# A nanobody against a clostridial UPF0237 protein

The target is the UPF0237 protein SAMN02745163_00613 from Clostridium, or possibly one domain of it. The structures here are computed, and each effect on binding is a prediction drawn from the modelled interface, not a measurement.

Target sequence: MKAVVTVIGKDRVGIIYDVSKILAESDINIINISQTIMDGYFTMIMITEIDNSTKNISEIKDIFDKFSKNSNLDVKVQHEDIFNSMHKI

Starting nanobody: QVQLVESGGGLVQAGGSLRLSCAASGRTFSINISGWFRQAPGKEREFVAAIDRNGGYTYYADSVKGRFTISRDNAKNTVYLQMNSLKPEDTAVYYCAASKGYNLLLRPRFVDYWGQGTQVTVSS

The two are predicted to dock like this:
Amino acid sequence: MKAVVTVIGKDRVGIIYDVSKILAESDINIINISQTIMDGYFTMIMITEIDNSTKNISEIKDIFDKFSKNSNLDVKVQHEDIFNSMHKI
Amino acid sequence: QVQLVESGGGLVQAGGSLRLSCAASGRTFSINISGWFRQAPGKEREFVAAIDRNGGYTYYADSVKGRFTISRDNAKNTVYLQMNSLKPEDTAVYYCAASKGYNLLLRPRFVDYWGQGTQVTVSS
Repeated sequence: MKAVVTVIGKDRVGIIYDVSKILAESDINIINISQTIMDGYFTMIMITEIDNSTKNISEIKDIFDKFSKNSNLDVKVQHEDIFNSMHKI
Repeated sequence: QVQLVESGGGLVQAGGSLRLSCAASGRTFSINISGWFRQAPGKEREFVAAIDRNGGYTYYADSVKGRFTISRDNAKNTVYLQMNSLKPEDTAVYYCAASKGYNLLLRPRFVDYWGQGTQVTVSS
């Protein structure tokens, strides 16, 4: 099972590290990553492997919701079916 | 499909230095994170240091910051661990690790390939 983590917000040093640390503490590896900076805004998509995580997806969403509030970043966690939704046109 | 071979372990006095090498062969272009773990007798394998493919980012366990330096030579497909100011508590088997994933904060579960290990013994 995979989860898609999306991050949007003002660019700063350490965004990738901060997100990667939360994932690592839950035993979630990053399978693939794509990021870009547009006009000072950081955008990132991570494909993650959650099958062996110490936490379920609801717990992971809660952790990233707290992180979003504390960091002024918008972080969302979605099930792997986002790829099906992205290709429905 | 990747093989990792460590070298450079041995016996050294406290305060001394060693450099470990990890030579990789096979489909090495699939490796995105390389690193070192260590395991003392009766303890769990613990993270030491990691480096990304290009050598631009490194991460260290707190217990080794300032004393150990991870580096790489991509032309030789080799990762190094320079260990300075060695302490008896650094005594362990050191394992080279490689991951196809992208998390620099490397956990054992993220590791796809392990080396056989090399013994480092630090005498007081």

Numbering runs sequentially along each chain, without an antibody numbering scheme.

The starting design leans mostly on CDR3, which lies across a target helix and the neighbouring strand. Binder Tyr102 makes a backbone-to-backbone hydrogen bond with target Ile30 and packs along the strand from Ile30 to Ile33. Binder Asn103 hydrogen-bonds to the backbone of target Ser20, and binder Leu105 rests on Tyr17 and Lys21 of the same helix.

Further along CDR3, Arg107, Arg109 and Phe110 gather around target Asp27, in the loop joining helix to strand. From CDR2, Tyr59 reaches target Tyr17. This design is the current lead until a mutant outperforms it.

## 1. Gly101Asp

Computationally, the binder carrying Gly101Asp binds far less favorably than the current lead. Gly101, in CDR3, only grazes target Asn29 and Ile30, and with aspartate there the binder finds no reliable placement. A charged side chain may be hard to fit so close to the strand, or the loop may need glycine's backbone freedom.

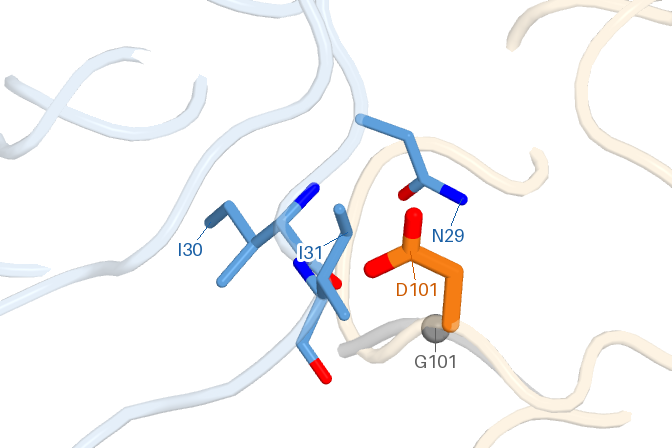
Gly101Asp laid onto the lead's pose near target Asn29, Ile30 and Ile31, with the old residue gray, the new one orange and the target blue. The close-ups each come from a single predicted structure, whose polar contacts are dashed; the description keeps to bonds found in a majority of the models.

## 2. Tyr59Gly/Arg109Tyr

Incorporating Tyr59Gly/Arg109Tyr is predicted to reduce affinity sharply. In the lead, Tyr59 packs on target Tyr17, while Arg109 lies against target Asp27 and Asn52 and hydrogen-bonds to the Asn52 backbone. The mutant has no dependable pose. It gives up a ring at one end of the interface and a long cationic side chain at the other, and either loss could matter.

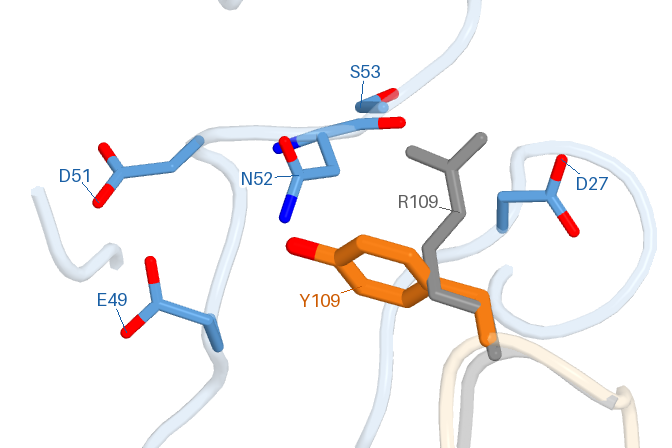
Arg109Tyr laid onto the lead's pose, with target Asp27, Asn52 and nearby residues.

## 3. Tyr57Met/Tyr102Met

The Tyr57Met/Tyr102Met variant is predicted to bind the target better, and it becomes the current lead. Position 57, in CDR2, makes no consistent contact in either model. Met102 keeps the tyrosine's backbone bond to target Ile30 and its packing from Ile30 to Ile33, while binder Asn103 gains a backbone hydrogen bond to target Asn29.

A flexible methionine may let the loop settle more closely against the strand, though the two edits cannot be credited separately.

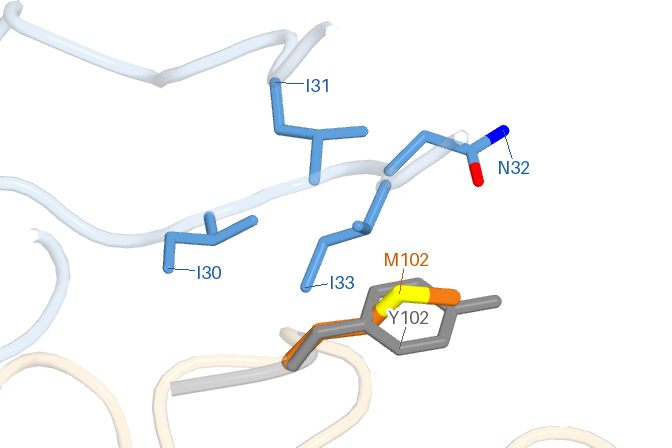
Tyr102Met beside target Ile30, Ile31, Asn32 and Ile33.

## 4. Leu105Tyr/Phe110Asn

In the calculation, Leu105Tyr/Phe110Asn compares very unfavorably with the current lead. Leu105 sits on target Tyr17 and Lys21, and Phe110 covers target Ala24, Asp27, Ile28 and Asn29. With a larger ring at the first position and a small polar amide at the second, no convincing complex emerges. This mutant alone cannot tell us which edit is responsible.

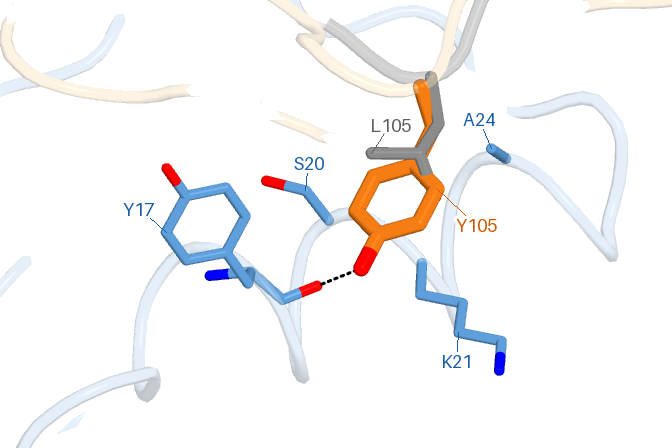
Leu105Tyr with target Tyr17, Ser20, Lys21 and Ala24.

## 5. Asn103Thr

Asn103Thr is expected to cost a great deal of affinity. In the lead, Asn103 hydrogen-bonds to the backbone of target Ser20 and Ile28, bonds through its own backbone to Asn29, and packs on Asn29 and Ile30. Threonine bonds instead to target Asn29 and the Ile30 backbone. It still reaches the strand but loses the link to the helix, so bridging the two appears to be the asparagine's job.

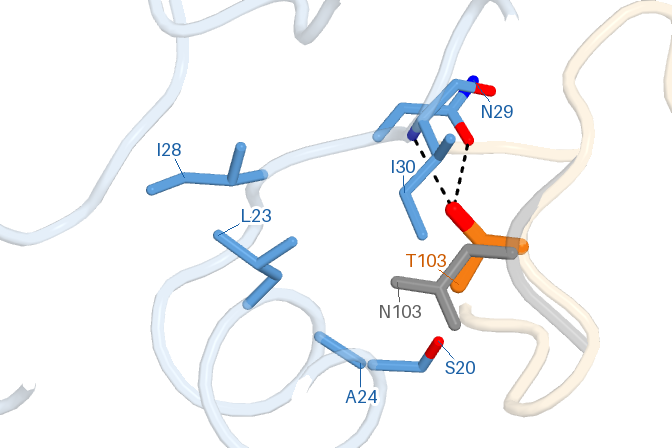
Asn103Thr among target residues including Ser20, Ile28, Asn29 and Ile30.

## 6. Gly101Leu

The Gly101Leu variant is predicted to bind much worse. The glycine's light contact with target Asn29 and Ile30 gives way to a model with no well-defined binding position. Since uncharged leucine fares badly just as aspartate does, the likelier difficulty is room or backbone shape.

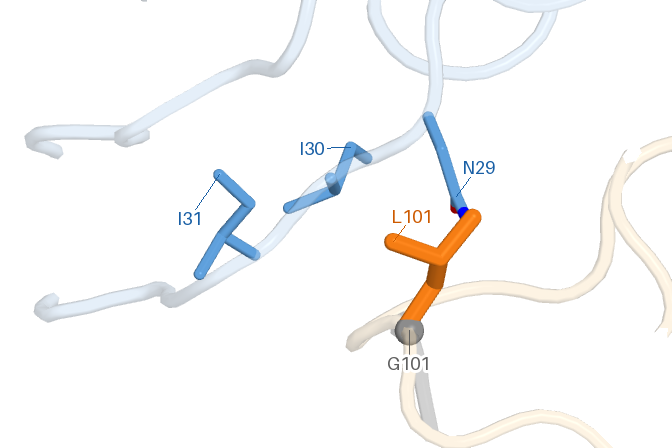
Gly101Leu laid onto the lead's pose beside target Asn29, Ile30 and Ile31.

## 7. Arg107Tyr

Computationally, the binder with Arg107Tyr falls far behind the current lead. Arg107 packs on target Ala24 and forms a salt bridge with target Asp27. Tyrosine could offer packing surface but has no positive charge, and the mutant cannot be placed with confidence. The ion pair may help fix this end of CDR3.

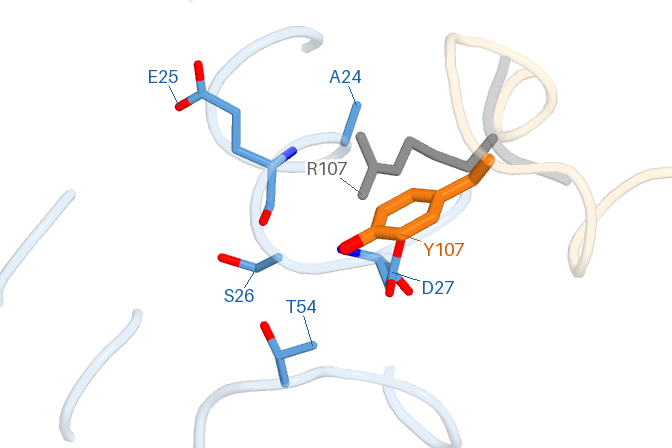
Arg107Tyr laid onto the lead's pose, with target Ala24 to Asp27 and Thr54.

## 8. Asn103Phe/Phe110Tyr

Incorporating Asn103Phe/Phe110Tyr is predicted to weaken binding severely, and no reliable pose remains. Phenylalanine at 103 cannot make the side-chain hydrogen bonds that reach the backbone of target Ser20 and Ile28. Tyrosine at 110 adds a hydroxyl to the ring lying over target Ala24 and Asp27 to Asn29. Given the threonine result, the edit at 103 could be enough, so the hydroxyl's effect stays unknown.

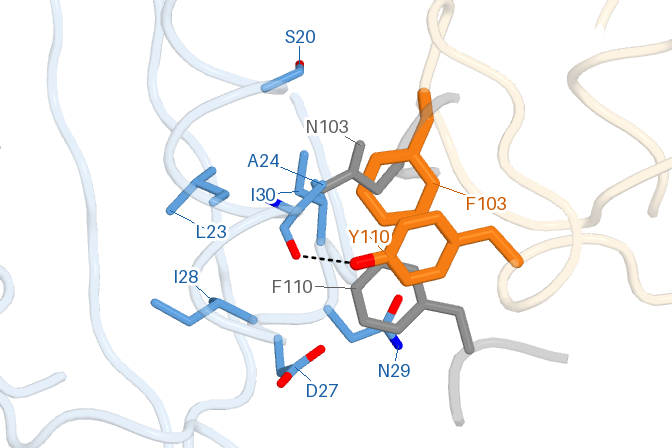
Asn103Phe/Phe110Tyr with target residues including Ser20, Ala24 and Asp27 to Ile30.

## 9. Leu105Tyr

The Leu105Tyr variant is predicted to bind better and takes over as the current lead, retaining both methionines. Leucine touches target Tyr17 and Lys21, whereas tyrosine also covers Ser20 and Ala24. Binder Asn103 now packs on target Ser20, and binder Leu104 picks up target Tyr17 as binder Tyr59 lets go of it.

The broad ring seems to suit this helix face, spanning successive turns. The result also points to Phe110Asn as the damaging edit in mutant 4.

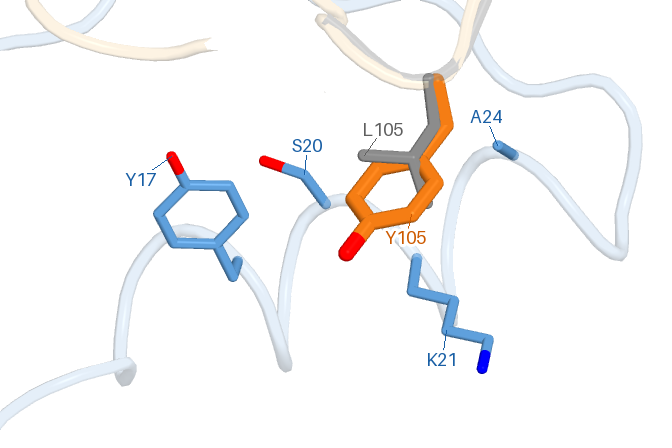
Leu105Tyr against target Tyr17, Ser20, Lys21 and Ala24.

## 10. Gly101Leu

Modelled on the Tyr105 background, Gly101Leu binds far less favorably than the current lead. This time there is a pose to inspect. Leucine packs on target Asn29, but binder Asn103 loses its hydrogen bond and packing with target Ser20, along with its backbone bond to Asn29.

Asn103 bonds to the target Ile30 backbone instead, and binder Arg107 picks up target Glu25. The added bulk apparently shifts the loop, and the new contacts do not compensate.

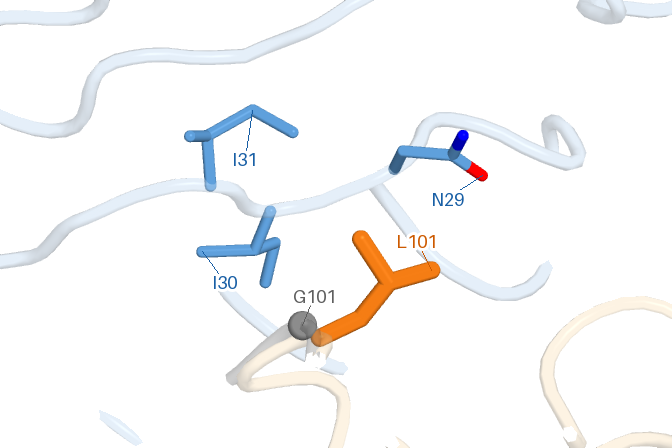
Gly101Leu next to target Asn29, Ile30 and Ile31.

## 11. Phe110Leu

Phe110Leu is expected to lower affinity greatly. The phenylalanine lies over target Ala24, Asp27, Ile28 and Asn29, and with leucine the model loses a dependable placement. Together with the asparagine result, this suggests that hydrophobicity alone is insufficient and that the site needs the ring's size and flat shape.

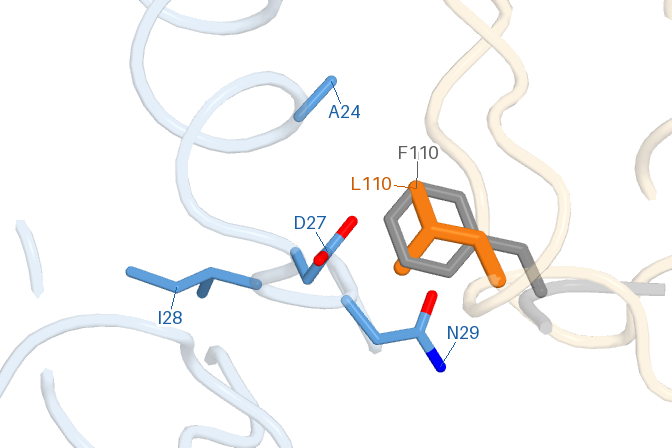
Phe110Leu with target Ala24, Asp27, Ile28 and Asn29.

## 12. Arg107Pro

As modelled, the Arg107Pro variant binds far worse, and its position on the target is uncertain. Proline cannot form the salt bridge to target Asp27, has less reach toward target Ala24, and constrains the loop backbone. What it shares with the very different tyrosine is a lack of charge, which strengthens the case for the ion pair.

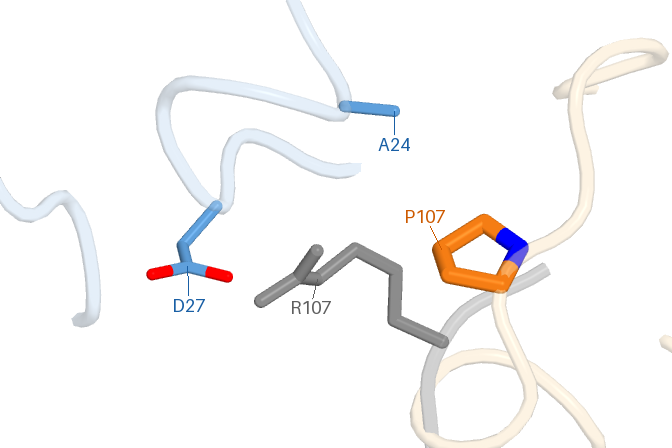
Arg107Pro with target Ala24 and Asp27.

## 13. Met102Tyr/Tyr105Arg

Computationally, Met102Tyr/Tyr105Arg is much less favorable than the current lead and yields no convincing pose. Met102 lies along target Ile30 to Ile33, a place tyrosine already occupies in the starting design. That makes Arg105 the stronger suspect, since it replaces the ring on the target helix with a positive charge near target Lys21. The pair does not isolate it, however.

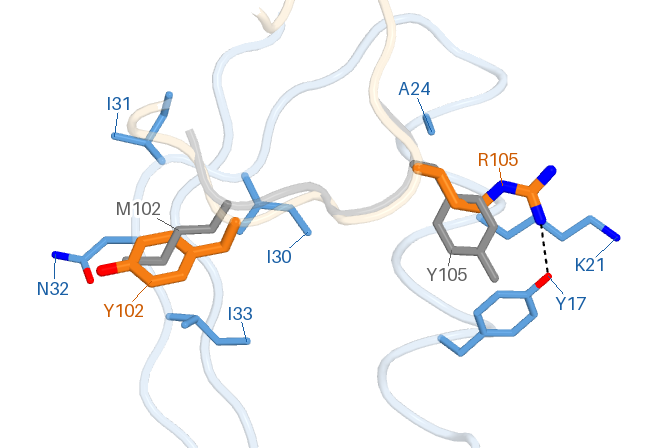
Met102Tyr/Tyr105Arg with target Tyr17, Lys21, Ala24 and Ile30 to Ile33.

## 14. Ser99Gly

Incorporating Ser99Gly is predicted to leave affinity about the same, and the lead keeps its serine. Ser99, near the start of CDR3, only brushes target Asn29, and glycine makes no lasting contact. That marginal touch seems to contribute little.

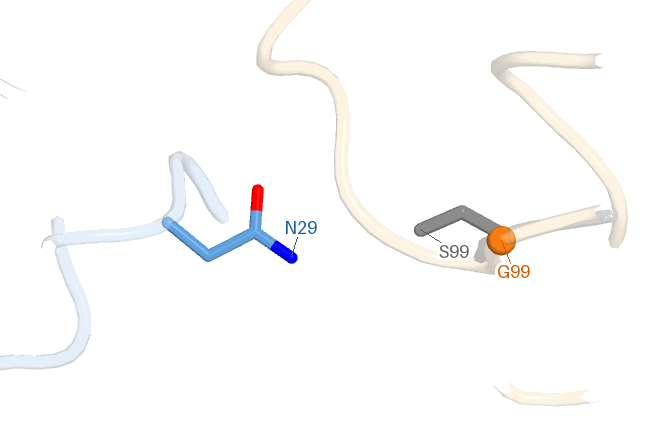
Ser99Gly near target Asn29.

## 15. Asn103Asp

The Asn103Asp variant is expected to bind much worse, with no reliable placement on the target. Aspartate has nearly the shape of asparagine, but it carries a negative charge and lacks the amide's hydrogen-bond donor. If the amide donates to the backbone carbonyls of target Ser20 and Ile28, a carboxylate would be repelled there. Threonine, too, cannot reproduce that pair of bonds.

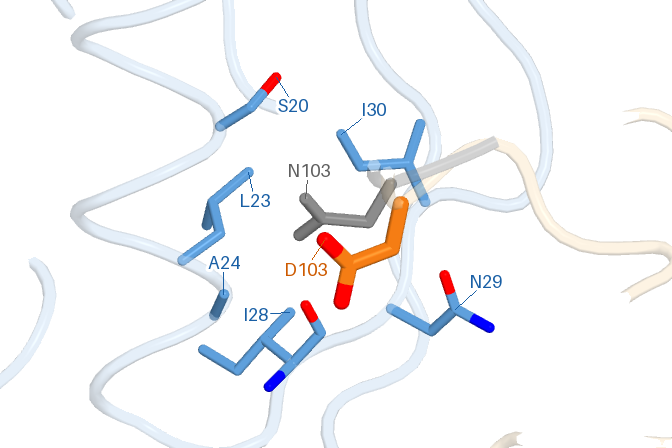
Asn103Asp laid onto the lead's pose among target residues including Ser20, Ile28, Asn29 and Ile30.

## 16. Tyr105Arg/Arg109Gly

In the calculation, the binder carrying Tyr105Arg/Arg109Gly compares very poorly with the current lead. The edits remove the ring covering target Tyr17, Ser20, Lys21 and Ala24, and the side chain that packs on target Asn52 and bonds to its backbone. No dependable pose results. Both mutants with Arg105 fare badly, as do both lacking Arg109, but neither position's edit comes alone.

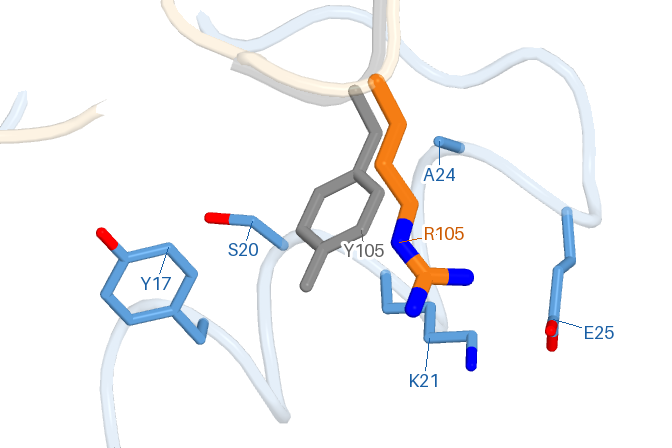
Tyr105Arg laid onto the lead's pose, with target Tyr17, Ser20, Lys21, Ala24 and Glu25.

## 17. Leu104Tyr/Tyr105His

Leu104Tyr/Tyr105His is expected to reduce affinity. Tyr104 packs on target Tyr17 as leucine does. His105 retains target Tyr17, Ser20 and Lys21 and adds a hydrogen bond to the Tyr17 backbone, but no longer reaches Ala24.

Two CDR2 contacts that this lead makes with target Tyr17 also disappear: packing by Met57 and a backbone hydrogen bond from Thr58. The smaller ring at 105 may cover too little helix, or the larger one at 104 may displace CDR2.

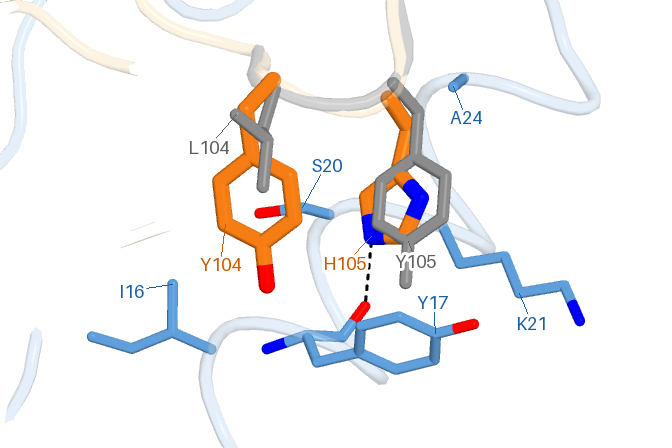
Leu104Tyr/Tyr105His with target Ile16, Tyr17, Ser20, Lys21 and Ala24.

## 18. Gly101Asn/Phe110Gly

The Gly101Asn/Phe110Gly variant is predicted to bind far worse, and the model cannot settle on a complex. It adds a side chain where glycine skims target Asn29 and Ile30, and deletes the ring over target Ala24 and Asp27 to Asn29. Earlier single edits at both positions suggest that either change could suffice.

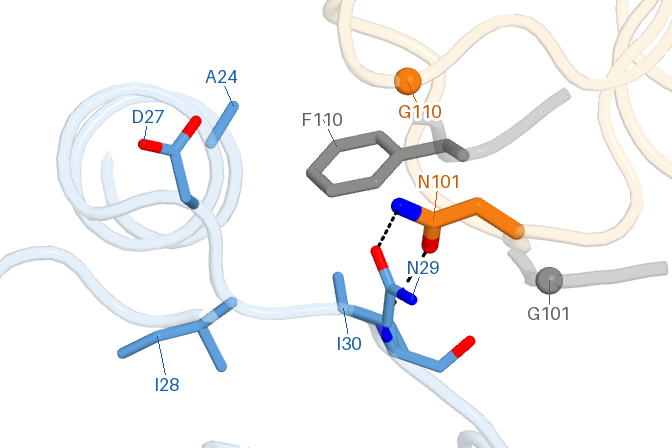
Gly101Asn/Phe110Gly with target Ala24 and Asp27 to Ile30.

## 19. Gly101Arg/Asn103Asp

Computationally, the binder carrying Gly101Arg/Asn103Asp binds far less favorably than the current lead and has no reliable pose. Asp103 again removes the amide linking target Ser20 and Ile28, while Arg101 brings a long side chain close to target Asn29 and Ile30. The aspartate is very damaging alone, so we learn only that arginine does not rescue it.

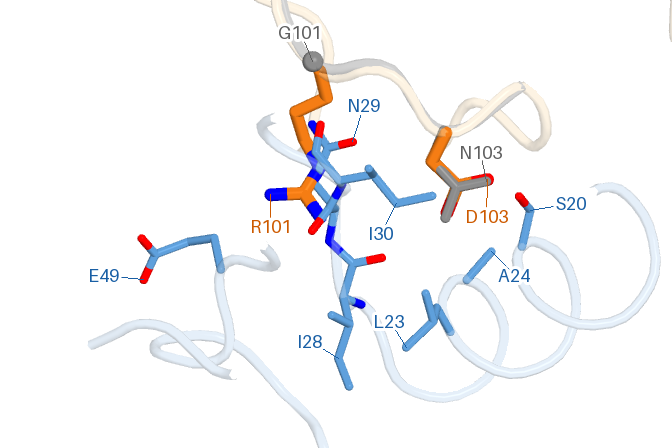
Gly101Arg/Asn103Asp laid onto the lead's pose, with target residues including Ser20, Ile28 to Ile30 and Glu49.

## The final design

The best design overall is mutant 9, carrying Tyr57Met/Tyr102Met/Leu105Tyr. It is predicted to bind far better than the start, and its modelled interface is confident.

Final nanobody: QVQLVESGGGLVQAGGSLRLSCAASGRTFSINISGWFRQAPGKEREFVAAIDRNGGMTYYADSVKGRFTISRDNAKNTVYLQMNSLKPEDTAVYYCAASKGMNLYLRPRFVDYWGQGTQVTVSS

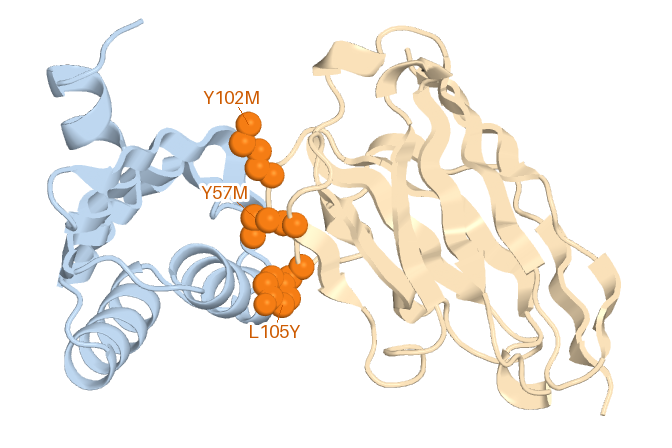
The final complex, with the target pale blue, the binder pale orange and the side chains that differ from the start as orange spheres.

## What this target wants from a binder

The predictions favor a CDR3 that holds the target's helix and strand together. Along the strand, binder position 102 supplies a backbone bond to target Ile30 and hydrophobic packing through Ile33. Methionine is preferred, although its gain comes paired with Met57. Binder position 103 calls for asparagine, whose neutral amide bridges target Ser20 and Ile28, and position 101 is best left as glycine.

On the helix, the models favor tyrosine at binder position 105, covering target Tyr17 to Ala24. Binder Leu104, Met57 and Thr58 gather around target Tyr17, with Met57 also touching Ile16. At the helix's end, they favor arginine at binder position 107 for target Asp27, and phenylalanine at 110 for the surface from target Ala24 to Asn29. Binder Arg109, which reaches target Asn52, is worth keeping on weaker evidence, while Ser99 appears dispensable.

The predictions argue against adding a side chain at binder position 101, replacing the amide at 103, removing the charge at 107, shrinking the ring at 110 and, less certainly, placing arginine at 105 beside target Lys21.